# Designing a minibinder for an Actinosynnema acetyltransferase

A phenylalanine on a helix is the only aromatic residue at this site on the target, a GCN5-related N-acetyltransferase from Actinosynnema. The site also holds alanines, prolines, threonines, a glutamine and a methionine, along with a charged patch of one arginine and three acidic residues.

Target sequence, possibly one domain of the protein: MHTPDPAPHVSLRPLDEPGIERLLQVALADADPEDVMPPGWTTDAQFRAFYRAMPAFEVLVDGRTAGMVRLADDGETGMWLARSARGSGVGKAVLRLVLAHATRAGLRAVLADTTTDNAAALAVLRAVGAELRTEGDRVLAELPLPDGPGTRPADANGS

Starting minibinder, 91 residues: LEEFEGAERGSPEEMDEAFRTIAENAKNIRRVSPDELKFLAVSPEGKVYRVLLLRDEKGKLRALIETDGRKLYLTPEEIERLREILGAYRL

A model of the two together, with the target as the first chain:
């Protein structure tokens, strides 16, 4: 009788210059090109410039770079994962970490989109309770965040 | 803060390059608000264009491309071209 392997440890780290290089190596070695942001990238220079201009988090699985996730100040999120990191619960764990971060930042919701044929993304979004709307071949997801962000109430202003 | 302060006209060559890059990256467009659309377009050489399309307080469409520390405003004809590229994402 073997003890089941422990679940992968998933964490997020702000993407910095060394992180962009690690992410590029993952994108080249262990990712489907159609899944990688920016879609349709063709050169290392384009990849690097995109991530310098767009704040994101490096996704770590057991301490190794396995993809990225972004969270915009309006709540929009998107991720891609290394091929080897898919199908193991990592995407769900990443999204839960993003939701926690968004809640601490006082955001009202997290927003994502995917396609009707992206079963893996749809499964993750359903697992975390997203409200889904289909528009043609796109699926728009909204995850409302719990009431009670840590903001001073407007009625405390005495207006 | 007026986003368009310091905006200038790009040369025909600069505007053509910017539009080629934007057209290749139209799928990465996101709407910031009902009256504002922002996105990045990045050329194969790594040149970054930050694109802003908005409806101002008078309801008029205005657009800006920021690159290399410069702000390049779009003419009405160029705004229409941008909206055609944006398709379903346009204001």
């Amino acid at each position: 009788m073997h003890t089941p392997d422990p679940a992968p440890h998933v964490s997020l780290r702000p993407l910095d210059e060394p992180g962009i290089e690690r992410l590029l190596q993952v994108a080249l070695a262990d990712a489907d090109p159609e899944d990688v942001m920016p879609p349709g990238w063709t050169t290392d220079a384009q990849f690097r410039a995109f991530y310098r201009a767009m704040p994101a988090f490096e996704v770590l699985v057991d301490g190794r770079t396995a993809g990225m996730v972004r969270l915009a100040d309006d709540g929009e999120t998107g991720m891609w994962l290394a091929r080897s990191a898919r199908g193991s619960g990592v995407g769900k764990a990443v999204l839960r970490l993003v939701l926690a971060h968004a809640t601490r930042a006082g955001l009202r919701a997290v927003l994502a989109d995917t396609t009707t044929d992206n079963a893996a993304a749809l499964a993750v979004l359903r697992a975390v309770g997203a409200e889904l709307r289909t528009e043609g071949d796109r699926v728009l997801a909204e995850l409302p965040l719990p009431d009670g962000p840590g903001t001073r109430p407007a009625d405390a202003n005495g207006s | 803060l007026e986003e368009f302060e310091g905006a200038e006209r790009g040369s025909p060559e600069e505007m053509d390059e910017a539009f080629r890059t934007i057209a290749e990256n139209a799928k990465n467009i996101r709407r910031v608000s009902p009256d504002e659309l922002k996105f990045l377009a990045v050329s194969p050489e790594g040149k970054v264009y930050r694109v802003l399309l908005l409806r101002d307080e008078k309801g008029k469409l205005r657009a800006l491309i920021e690159t290399d520390g410069r702000k390049l405003y779009l003419t009405p004809e160029e705004i229409e071209r941008l909206r055609e590229i944006l398709g379903a994402y346009r204001l």

All structures and outcomes here are computed rather than measured, from predicted complexes assessed at their interface. Each variant is made from, and compared with, the best design so far, called the incumbent.

## 1. K27Y

Binder K27 lies in a loop and has no steady contact with the target. With tyrosine there, the design is more likely to bind, by the model, and becomes the incumbent. The ring packs against target P38, P39 and F50, and covering these nonpolar side chains probably explains the gain. Meanwhile, binder R30 loses both its salt bridge to target E76 and its closeness to the like-charged target R70.

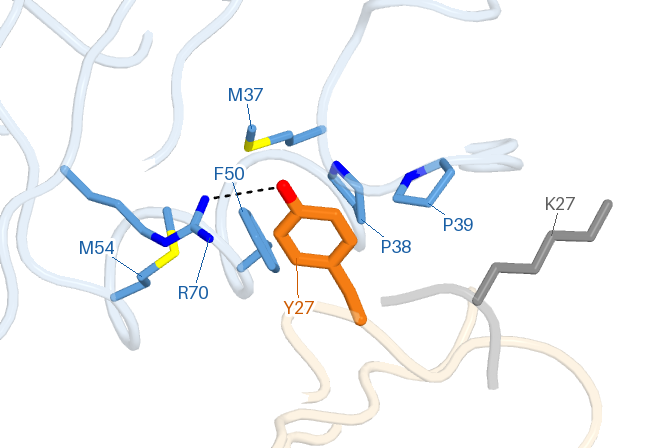
K27Y with the old binder laid onto the new pose, showing the old side chain in gray, the new one in orange and target residues, including P38, P39 and F50, in blue. These views use one predicted model apiece and draw its polar contacts as dashes; the text follows the consensus of the predictions, so the two can differ.

## 2. S43M

Methionine replaces S43, which sits in the binder's second strand and only grazes target Q46. The model finds this variant far less likely to bind, and the incumbent stays. No reliable pose emerges, so there are no new contacts to interpret. A long side chain may simply lack room here.

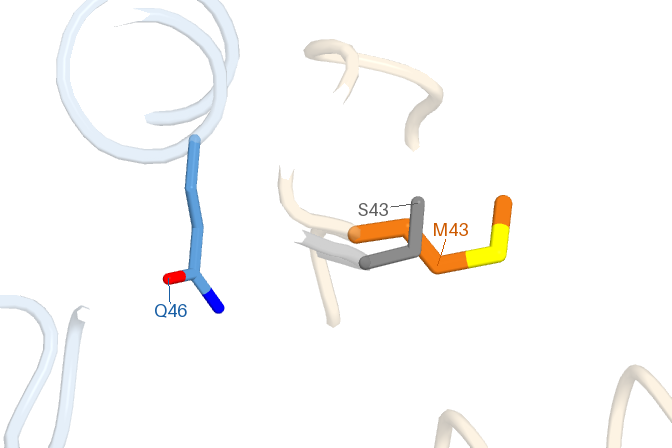
S43M laid onto the incumbent's pose, beside target Q46.

## 3. I29F

The binder's loop residue I29, which makes no consistent target contact, becomes phenylalanine. The predicted likelihood of binding is about the same, and the change is not kept. The new ring just brushes target E76, and binder Y89 gains a hydrogen bond to target R138. Neither appears to add much.

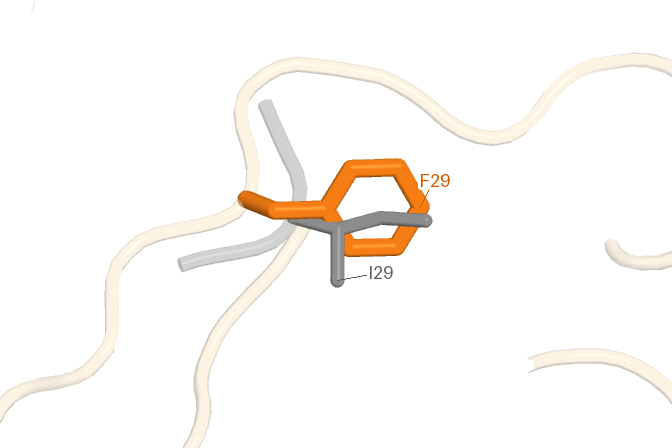
I29F with the old binder laid onto the new pose and no target residue near enough to draw.

## 4. P44H

P44, in a binder loop, forms a backbone hydrogen bond with target T43. Histidine makes the design less likely to bind, by the model, so proline stays. The backbone bond survives, and the histidine both packs against target T42 and hydrogen-bonds to it. These added contacts do not explain the decline, though a larger side chain may suit the loop poorly.

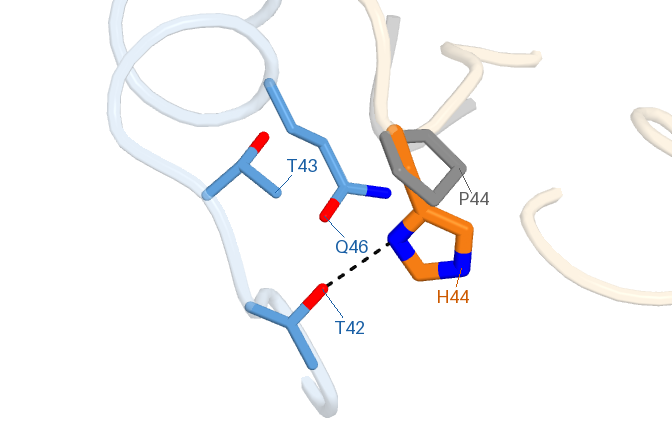
P44H with target T42, T43 and Q46.

## 5. S43T

Threonine adds a methyl group to binder S43, the strand residue in glancing contact with target Q46. Binding is predicted to be less likely, and the variant is dropped. The threonine touches Q46 just as lightly, so the contacts offer no explanation. Taken with S43M, the result suggests that this position has little room beyond what serine needs.

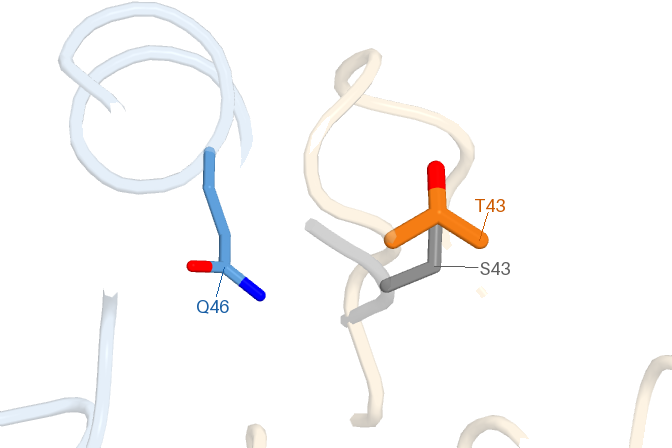
S43T next to target Q46.

## 6. G46W

G46, in the binder's third strand, lies lightly against target A45, Q46 and A49. Tryptophan in its place leaves the design far less likely to bind, by the model, and glycine is retained. The variant cannot be placed on the target with confidence. Glycine probably lets the strand approach the target helix more closely than a bulky indole allows.

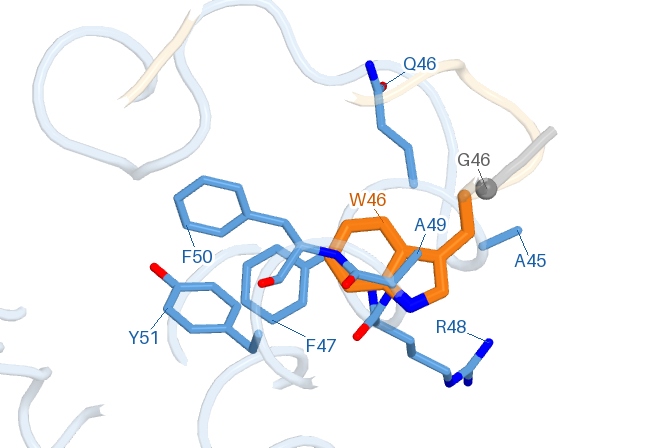
G46W laid onto the incumbent's pose, with target residues A45 through Y51.

## 7. L40N

Asparagine replaces L40, a residue of the binder's second strand that rests on target F50 in the incumbent. The modelled chance of binding falls sharply, so the change is discarded. No dependable pose is found. Asparagine is near leucine in size but polar, which points to the loss of a hydrophobic partner for F50 as the likely cause.

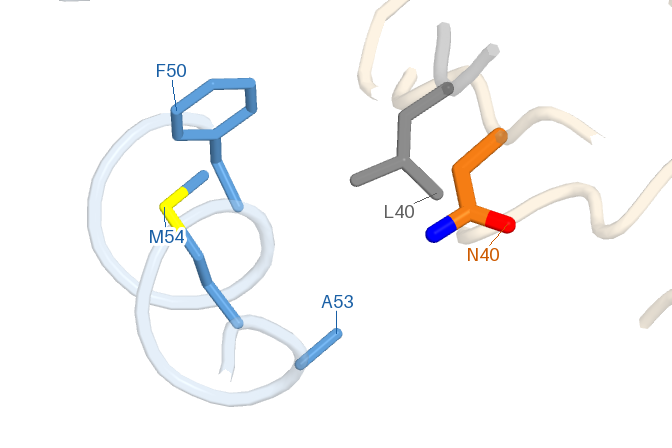
L40N with target F50, A53 and M54.

## 8. P44K

Binder P44, with its backbone hydrogen bond to target T43, now becomes lysine. By the model, this variant is less likely to bind, and the incumbent stands. Lysine keeps the backbone bond and adds no contact, leaving the cause unclear. As with histidine, a larger side chain may be a burden in this loop.

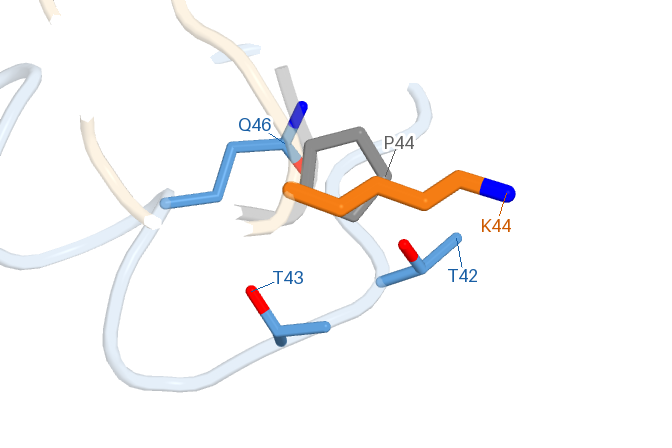
P44K alongside target T42, T43 and Q46.

## 9. N28W

In the incumbent, the binder's loop residue N28 packs against target R70 and hydrogen-bonds to it. Changing it to tryptophan makes binding far more likely, by the model, and K27Y + N28W is the new incumbent. The indole lies against target M54, P55 and R70 and forms a hydrogen bond with target E76, while binder R30 gains packing on target A72. Tryptophan seems to suit this mixed surface because it offers a broad face to nonpolar groups and arginine, and a ring NH to a carboxylate.

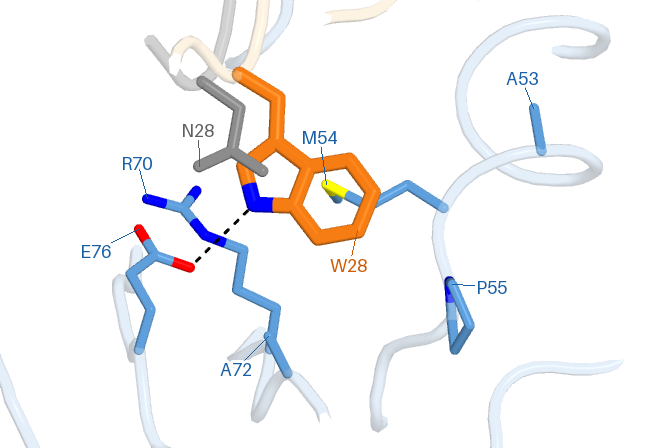
N28W among target M54, P55, R70 and E76.

## 10. R30Y

Tyrosine replaces R30 in the binder's first strand, where the arginine now packs against target A72 and E76 and forms salt bridges with target D73 and D74. The model rates the variant far less likely to bind, and arginine stays. The tyrosine finds no stable contact, and binder W28 loses its hydrogen bond to E76. A neutral ring cannot replace the charge pairing, and losing that anchor probably unsettles the nearby tryptophan.

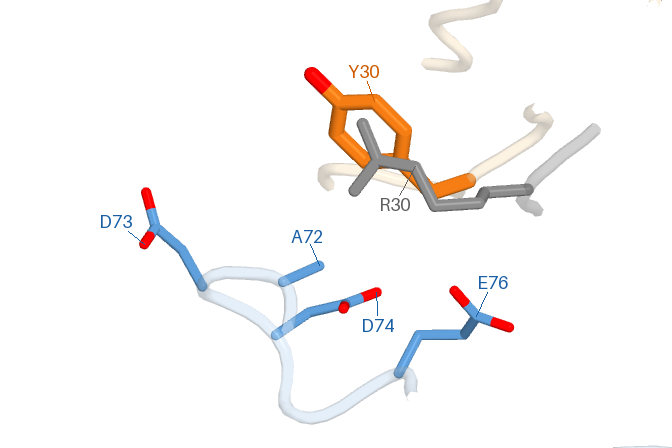
R30Y with target A72, D73, D74 and E76.

## 11. E45L

Binder E45, a loop residue that scarcely reaches target A45, is changed to leucine. The design is about as likely to bind as before, by the model, so the incumbent is unchanged. Leucine makes the same marginal contact. This side chain probably lies too far toward the rim for its charge or hydrophobicity to matter much.

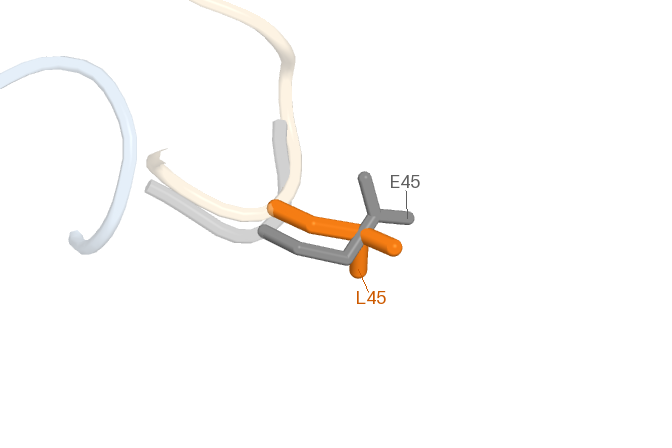
E45L, with no target residue close enough to be shown.

## 12. P44S

Serine takes the place of binder P44, whose contact is the backbone hydrogen bond to target T43. The computed likelihood of binding hardly moves, and proline is kept. Serine preserves the bond, so the proline ring does not appear essential. A small residue is tolerated where histidine and lysine are not, which suggests a size preference, although those two variants come from an earlier incumbent.

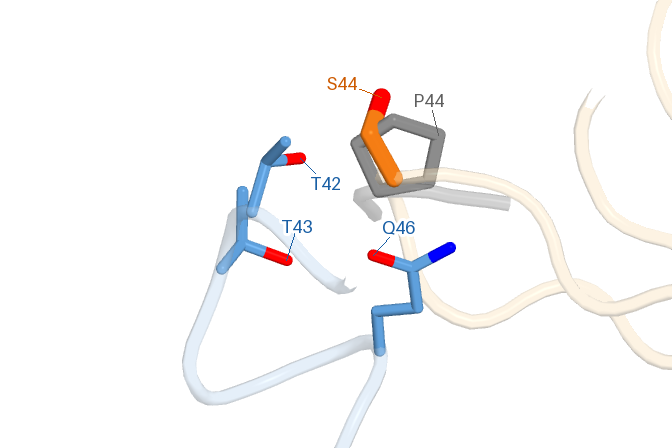
P44S near target T42, T43 and Q46.

## 13. L40T

Binder L40, which now packs against both F50 and A53 of the target, becomes threonine. This variant is predicted to be far less likely to bind and is set aside. Threonine still meets F50 but loses A53. Elsewhere, binder W28 gains contact with F50, and binder R30 comes off target A72. Together with L40N, this implies that the position needs leucine's reach and nonpolar surface.

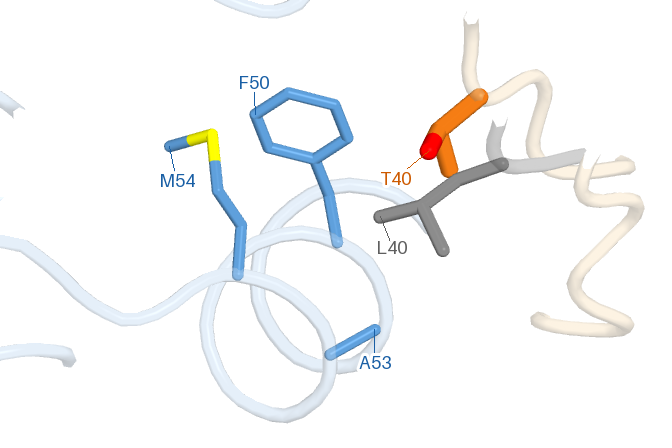
L40T beside target F50, A53 and M54.

## 14. R30N

Asparagine replaces binder R30, which bridges to target D73 and D74 and lies against target A72 and E76. Binding becomes far less likely, by the model, and the incumbent holds. The asparagine retains only the packing on E76. Binder W28 gains target F50 but loses target P55 and its hydrogen bond to E76, while binder Y27 loses F50. Since both neutral replacements fare badly, arginine's charge and length probably help to position this whole stretch.

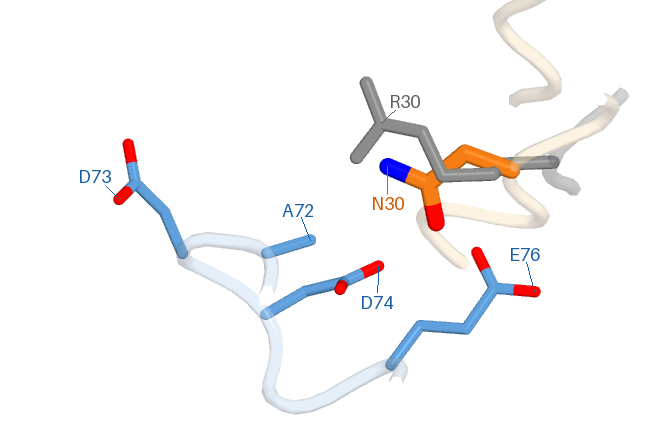
R30N alongside target A72, D73, D74 and E76.

## 15. V42T

V42, in the binder's second strand, packs against target Q46 and F50 and makes a backbone hydrogen bond to Q46. Threonine swaps one of its methyl groups for a hydroxyl. The model finds the result far less likely to bind, so valine remains. The backbone bond and F50 contact persist, but packing shifts from Q46 to target A49. Binder Y27 also trades its hydrogen bond with Q46 for one to the backbone of target P39. With the shape so similar, the likely cost is burying a polar group beside F50.

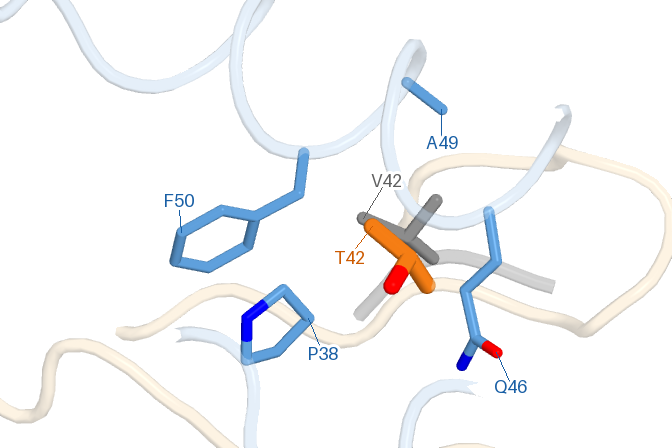
V42T with target P38, Q46, A49 and F50.

## 16. W28Y

Binder W28, which covers target M54, P55 and R70 and hydrogen-bonds to target E76, becomes tyrosine. The variant is less likely to bind, by the model, and is not carried forward. Tyrosine packs against target F50, M54 and R70 but lacks the P55 contact and the E76 bond, and binder Y27 loses its hydrogen bond to target Q46. A single ring apparently cannot span the patch as the indole does.

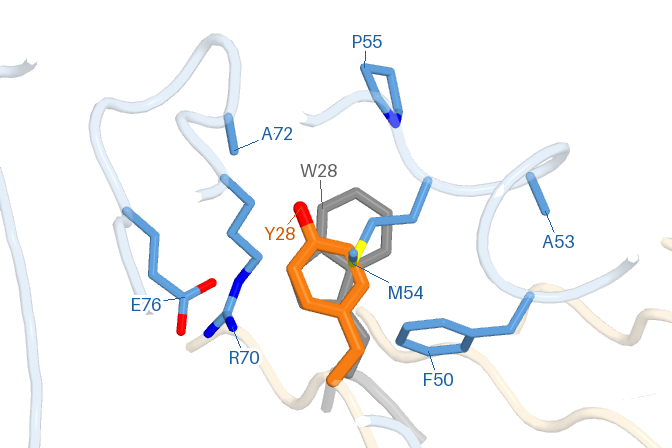
W28Y among target F50, M54, P55, R70 and E76.

## 17. W28H

Histidine replaces binder W28, the partner of target M54, P55, R70 and E76. The predicted chance of binding drops, and tryptophan stays. Histidine packs against target F50 and R70 and hydrogen-bonds to R70, giving up M54, P55 and E76. Like tyrosine, it is probably too small to combine broad packing with a bond to the glutamate.

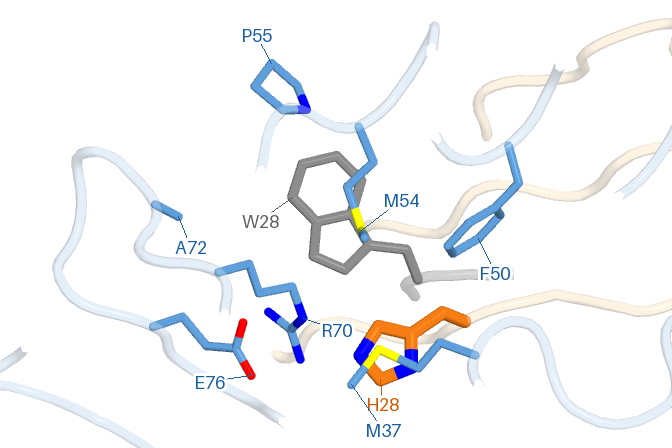
W28H with target F50, M54, P55, R70 and E76.

## 18. N25H

The binder's loop residue N25, which hydrogen-bonds to target Q46, is changed to histidine. By the model, binding is about equally likely, and the incumbent is retained. Histidine also bonds to Q46, suggesting that either polar side chain can fill this role.

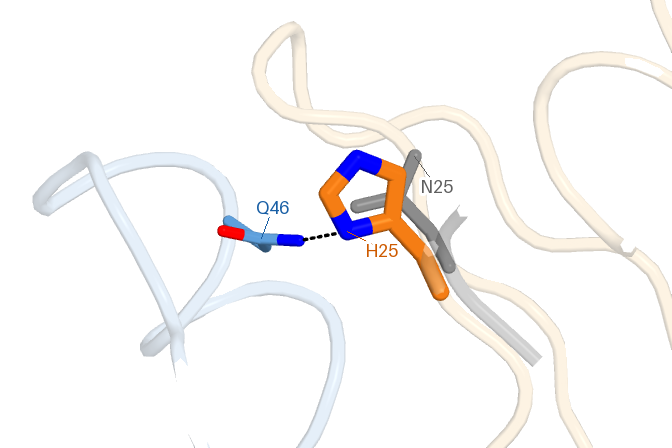
N25H beside target Q46.

## The final design

The best design is K27Y + N28W. By the model, it is far more likely to bind than the starting design, and its interface is predicted with confidence.

Final sequence: LEEFEGAERGSPEEMDEAFRTIAENAYWIRRVSPDELKFLAVSPEGKVYRVLLLRDEKGKLRALIETDGRKLYLTPEEIERLREILGAYRL

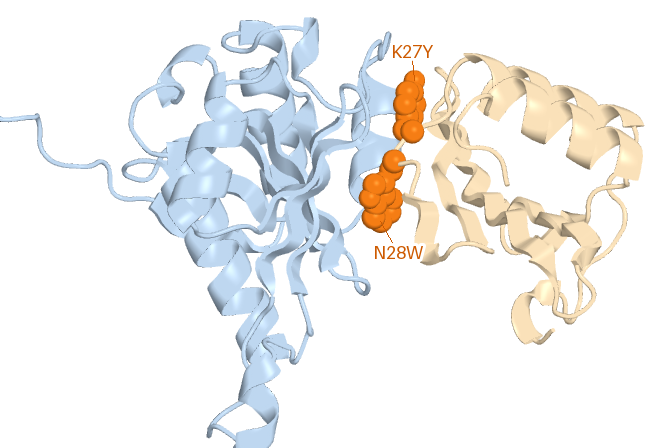
The whole final complex, with the target in pale blue, the binder in pale orange and the side chains changed by K27Y + N28W as orange spheres.

## What this target wants from a binder

The predictions favor nonpolar cover for target F50, supplied by binder Y27, L40 and V42. The tyrosine also packs against target P38 and P39 and hydrogen-bonds to Q46. Polar replacements at binder positions 40 and 42 are strongly disfavored, even when they are similar in size. Binder V48 and R50 add contacts around target A53, though no variant tests them.

Toward the charged patch, the predictions favor tryptophan at binder position 28, where it spans target M54, P55 and R70 and bonds to E76. Tyrosine and histidine both fall short of it. Binder position 30 does best with arginine, whose long, positive side chain reaches target D73 and D74, and both neutral replacements are costly.

Near the target helix, the predictions favor small binder residues: serine at 43, glycine at 46, and proline or serine at 44, where the backbone makes the hydrogen bond. Extra bulk at these positions is best avoided, even when it adds contacts. The changes tried at binder positions 25, 29 and 45 make little predicted difference.